# Minibinder variants against a YlxP-like protein

The target is a YlxP-like protein from Pseudomonadota.

Target sequence: MHILFIKLNLHIPNAHSLKEKRKQIKSLKDRLSNRFNASVAEIDMLDSWQKSVIGLCLLSTDRSYLDKQYSLIESVVFEYVELELISADREWL

Starting binder: SGIEVEVPGGKFKVHRIPSPDDTVFVVVALDEEGNLTQNNWVIKLSDLDDAPEKIREAIEEALRQ

Predicted complex (target, then binder):
Amino acid sequence: MHILFIKLNLHIPNAHSLKEKRKQIKSLKDRLSNRFNASVAEIDMLDSWQKSVIGLCLLSTDRSYLDKQYSLIESVVFEYVELELISADREWL
Amino acid sequence: SGIEVEVPGGKFKVHRIPSPDDTVFVVVALDEEGNLTQNNWVIKLSDLDDAPEKIREAIEEALRQ
Repeated sequence: MHILFIKLNLHIPNAHSLKEKRKQIKSLKDRLSNRFNASVAEIDMLDSWQKSVIGLCLLSTDRSYLDKQYSLIESVVFEYVELELISADREWL
Repeated sequence: SGIEVEVPGGKFKVHRIPSPDDTVFVVVALDEEGNLTQNNWVIKLSDLDDAPEKIREAIEEALRQ
């Protein structure tokens, strides 16, 4: 069993309140959790209106599968008109 | 590396991930044979009081070591 931890660094350019940011971030978190069966949390920039860091944990016996899931996660983020992916990185635990 | 802990709620592997604003923990439940299961949690240190009791206990035990 392999553990992949992913960090997504996000920009929400049109958010003008924490409430607006949190609405977009909750939608993304729910989508990622459901689509990838992942544990998902906002781990940094919680008080920023326009920035967020999302942490994800994925487990599988197959590392190649997790590499493909990582690419799919980036694609899901790109579908969100209100979000901009600044950077993404991953760490094998 | 992760730390294996045993608490009344089960056996877990706890990974501590440094972050600029907070410490993040990745917790994975172990089966009876000590193998990783699919059950996992991503918990910030600042949210520890809101975590399920067994997960909070696992993180606290890992921090004692």

All structures and binding outcomes here are computed predictions, and none has been measured experimentally.

## V28I

V28I, in the binder's third strand, is predicted to be neutral. Like valine, isoleucine rests against target Ile3 and Leu59, so its extra carbon reaches no new partner. The starting design remains the running best.

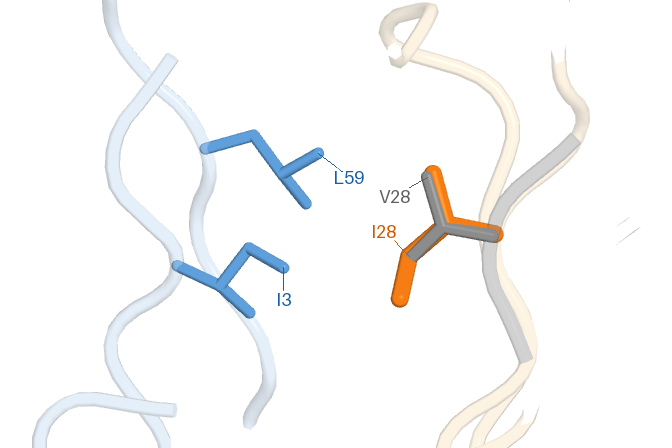
V28I beside target Ile3 and Leu59, with the old side chain gray, the new one orange and target residues blue. In every panel, a dashed line is a polar contact in that particular model; the discussion ignores those that don't recur across predictions.

## I17E

I17E, in the second strand, makes a poorer predicted binder and is dropped. Binder Ile17 lies against target Phe5, whereas the variant cannot be placed reliably. A charged carboxylate probably suits that aromatic surface less well than a hydrocarbon does.

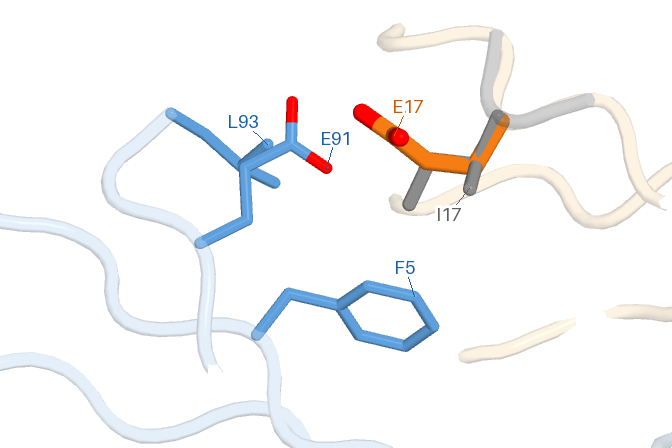
I17E near target Phe5, Glu91 and Leu93.

## V26L

Predicted binding is weaker with V26L, so the third strand keeps its valine. Binder Val26 fits among target Phe5, Cys57 and Leu93. Leucine is also nonpolar, which suggests a problem of length or shape, although the variant's placement is uncertain.

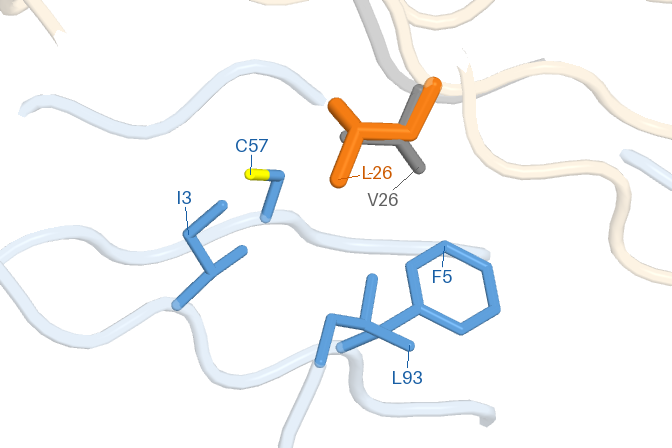
V26L among target Ile3, Phe5, Cys57 and Leu93.

## V24L and N40T

Together, V24L and N40T are a predicted loss and are set aside. In the running best, third-strand Val24 touches target Ile43, while fourth-strand Asn40 hydrogen-bonds to target Ser39 through both backbone and side chain. Leucine may crowd its site, or threonine may miss the side-chain bond, but the variant has no dependable structure and either could be responsible.

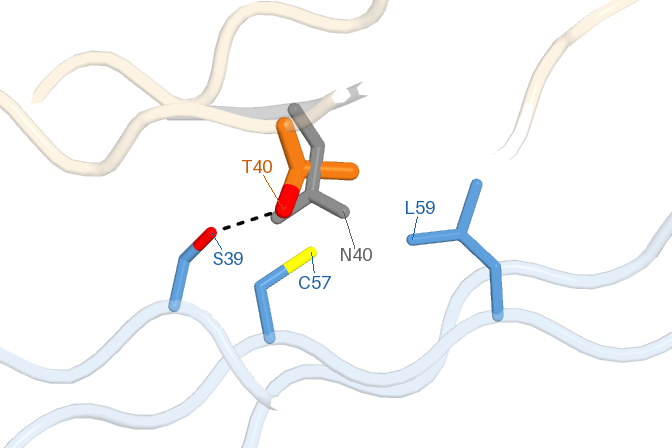
N40T beside target Ser39, Cys57 and Leu59.

## L36A and V42A

The variant with L36A and V42A is less likely to bind, by the model, and is not kept. The binder's loop residue Leu36 covers target Met1 and Ile3, and its fourth-strand Val42 meets target Ser39 and Ala41. The alanines leave the binding mode unresolved, plausibly because they offer too little nonpolar surface.

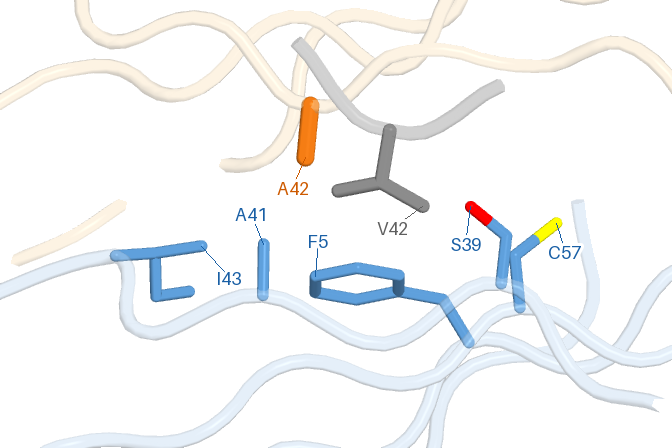
V42A near target Phe5, Ser39, Ala41 and Cys57.

## D21R and W41T

D21R with W41T brings a large predicted gain and becomes the running best. In a binder loop, Asp21 sits close to the like charge of target Asp44, and arginine replaces that repulsion with a salt bridge. Binder position 41, in the fourth strand, only grazes target Ser39 with either side chain.

The backbone hydrogen bond to target Ser39 also moves from binder Asn40 to Val42, and binder Gln38 gains a hydrogen bond to the backbone of target Leu59. Relief of the repulsion is a plausible cause, but neither substitution is tested alone.

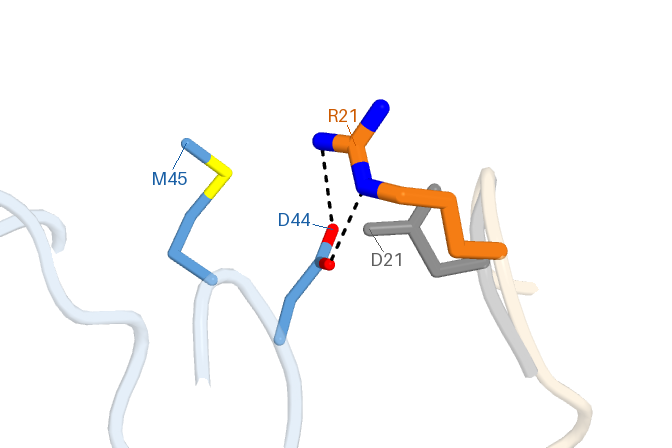
D21R beside target Asp44 and Met45.

## V42Y

V42Y is predicted to be strongly deleterious and is discarded. Binder Val42 now nestles against target Ser39, Leu56 and Cys57, and the tyrosine variant finds no convincing placement. Where the backbones are close enough to hydrogen-bond, there is probably little room for a ring.

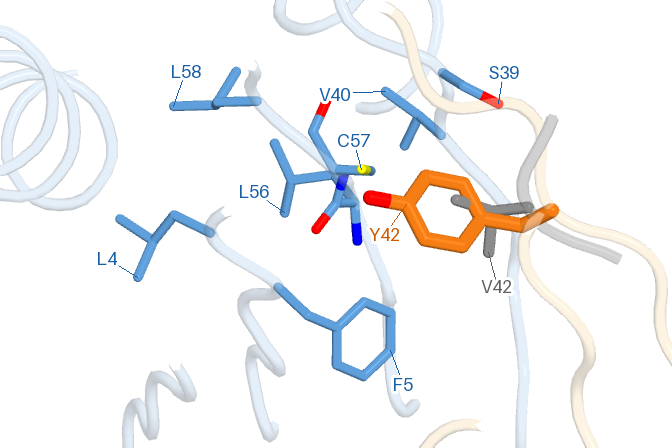
V42Y laid onto the earlier design's pose, near target Phe5, Ser39, Leu56 and Cys57.

## V24W

V24W gives a far poorer predicted binder, leaving the running best unchanged. Binder Val24 contacts target Phe5 and Ile43. Tryptophan may be too bulky for that space, though its own contacts cannot be assigned with confidence.

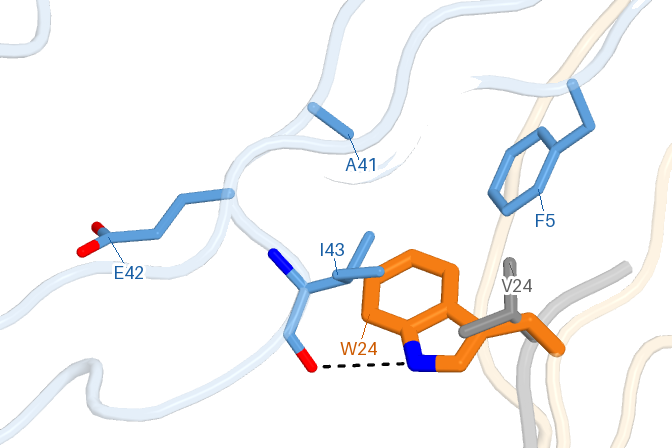
V24W near target Phe5, Ala41, Glu42 and Ile43.

## V42I

Predicted binding is much stronger with V42I, which is carried forward. Isoleucine keeps valine's contacts with target Ser39, Leu56 and Cys57 and also reaches Phe5 and Ala41. Hydrogen bonding to target Ser39 returns to binder Asn40. The added carbon appears to fill spare room while preserving the beta-branching that suits a strand.

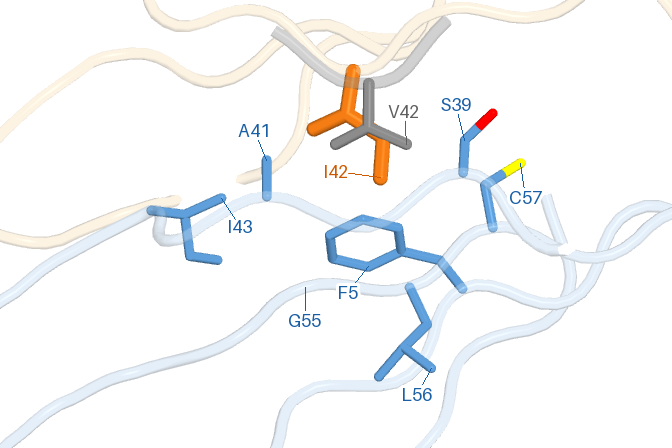
V42I among target Phe5, Ser39, Ala41, Leu56 and Cys57.

## V28L and I42L

Combining V28L and I42L causes a large predicted loss, and neither is retained. Binder Leu28 adds target Ile3 to its contact with Leu59. Binder Leu42 gives up target Cys57 and picks up Val40 and Gly55. Elsewhere, binder His15 leaves target Ile3, and binder Gln38 loses its hydrogen bond to target Leu59. Both leucines still touch the target, so altered branching at either site may be disturbing the wider fit.

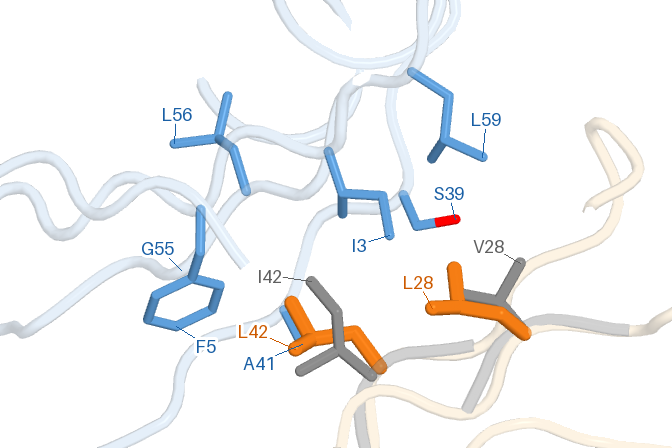
I42L and V28L with target Ile3, Phe5, Ser39, Gly55 and Leu59.

## T37L and I42T

With T37L and I42T, the design is far less likely to bind, by the model, and the running best stands. The binder's loop residue Thr37 only brushes target Met1 and Leu59, whereas its Ile42 is closely surrounded. A smaller, polar threonine at position 42 is thus the likelier cause, but the substitutions come together and the modelled complex is unreliable.

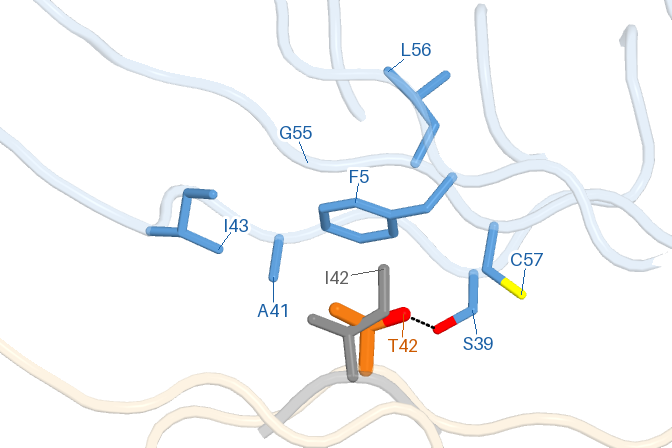
I42T among target Phe5, Ser39, Ala41, Leu56 and Cys57.

## V26A and L36S

V26A with L36S is predicted to be strongly deleterious, and both are dropped. Binder Val26 meets target Phe5 and Leu93, and binder Leu36 meets target Met1 and Ile3. The variant has no well-defined position on the target, perhaps because both substitutions strip away hydrophobic contact.

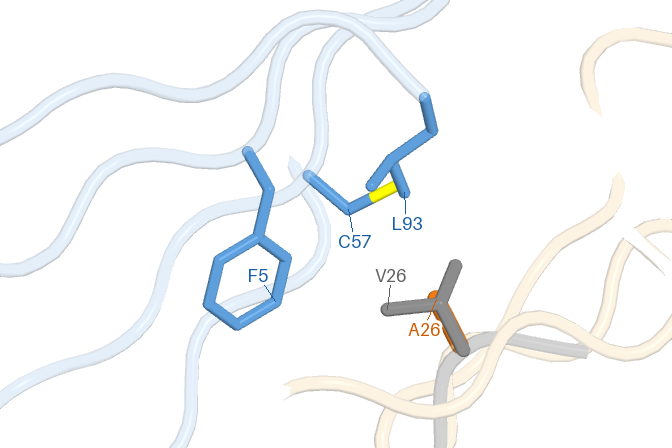
V26A near target Phe5, Cys57 and Leu93.

## V26Y

V26Y makes predicted binding much weaker, so valine stays. Tyrosine retains target Leu93 and reaches Ile3 and Cys57, but loses Phe5. Binder Ile42 also parts from target Phe5, and binder Gln38 loses its hydrogen bond. The ring seems to fit only at its neighbors' expense.

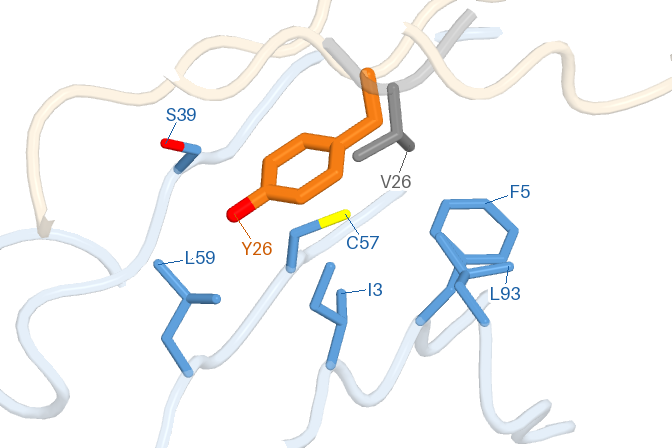
V26Y among target Ile3, Phe5, Cys57 and Leu93.

## R21S and K44R

R21S and K44R leave predicted binding about the same and are not adopted. Binder Ser21 trades the salt bridge with target Asp44 for a hydrogen bond. In the binder's fourth strand, Arg44 lies along target Ile43 and Leu46 as lysine does. Avoiding a negative charge at position 21 may matter more than having a positive one, although the substitutions could offset each other.

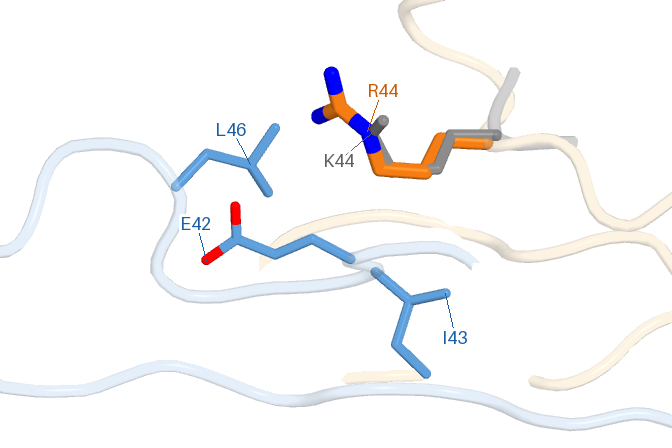
K44R beside target Glu42, Ile43 and Leu46.

## H15F and K44L

H15F with K44L yields a better predicted binder, the new running best. In the binder's second strand, Phe15 keeps histidine's contacts with target Ile3 and Leu93, while binder Leu44 keeps lysine's with target Ile43 and Leu46. Binder Val24 also regains target Phe5, and binder Ile42 adds target Val40. Each substitution gives nonpolar partners a more hydrophobic side chain, which probably explains the gain, though their shares are unknown.

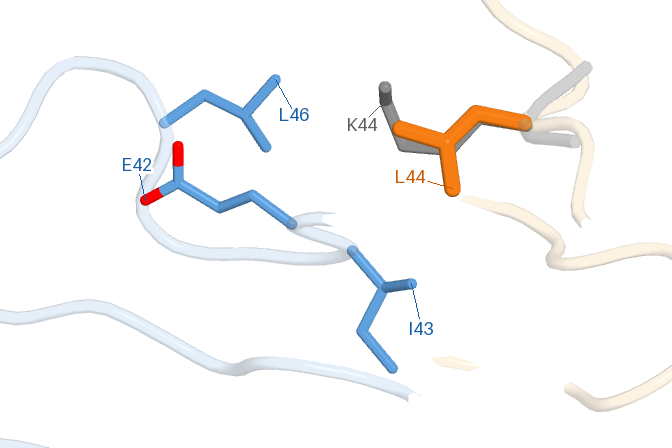
K44L beside target Glu42, Ile43 and Leu46.

## N40H

N40H is predicted to be neutral, and asparagine is retained. Histidine preserves the hydrogen bonds to target Ser39 and the contact with Leu59, while exchanging Cys57 for Ala38. Contacts gained at binder Val26 and Val28 may balance those lost at binder Ile42 and Leu44.

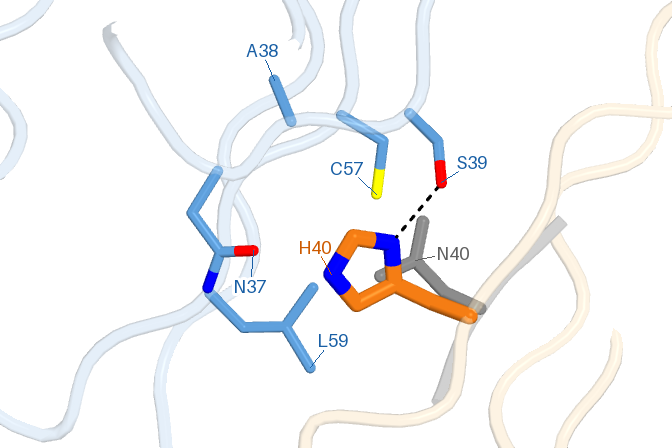
N40H near target Ala38, Ser39, Cys57 and Leu59.

## The final design and what the target favors

The best design carries H15F, D21R, W41T, V42I and K44L. It is a far better predicted binder than the start, with a confidently modelled interface.

Final sequence: SGIEVEVPGGKFKVFRIPSPRDTVFVVVALDEEGNLTQNNTIILLSDLDDAPEKIREAIEEALRQ

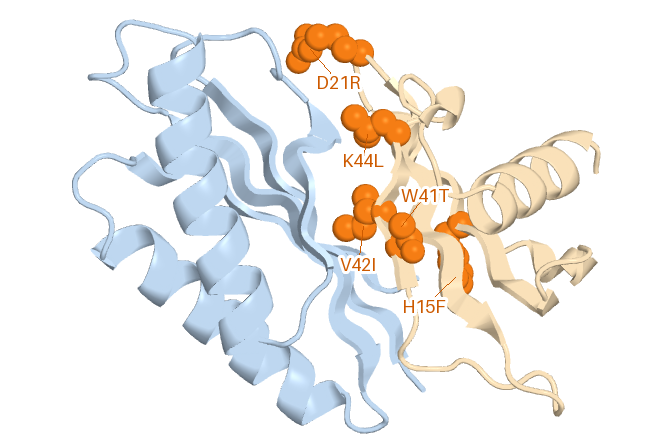
The final complex, with the target pale blue, the binder pale orange and side chains that differ from the start as orange spheres.

The predictions favor a closely fitted hydrophobic face laid across the target's strands. At its center, binder position 42 does best as isoleucine, reaching target Phe5, Ala41, Leu56 and Cys57, while binder Ile17, Val24 and Val26 gather around target Phe5. Farther out, the favored side chains are also nonpolar: binder Phe15 against target Ile3 and Leu93, binder Leu36 against target Met1 and Ile3, and binder Leu44 against target Ile43 and Leu46. Support for those outer positions comes only from paired substitutions.

Among the polar contacts, the predictions favor asparagine or histidine at binder position 40 to bond with target Ser39, and a fit that lets binder Gln38 reach the backbone of target Leu59. Opposite target Asp44, binder position 21 suits arginine and possibly serine.

They disfavor acidic residues at binder position 17 and probably 21, large rings at 24, 26 and 42, and even leucine at 26. Every variant that shrinks position 26, 36 or 42 also fares worse, though none of those changes is isolated. In the middle of this interface, predicted binding is best served by beta-branched, nonpolar side chains sized to the available space.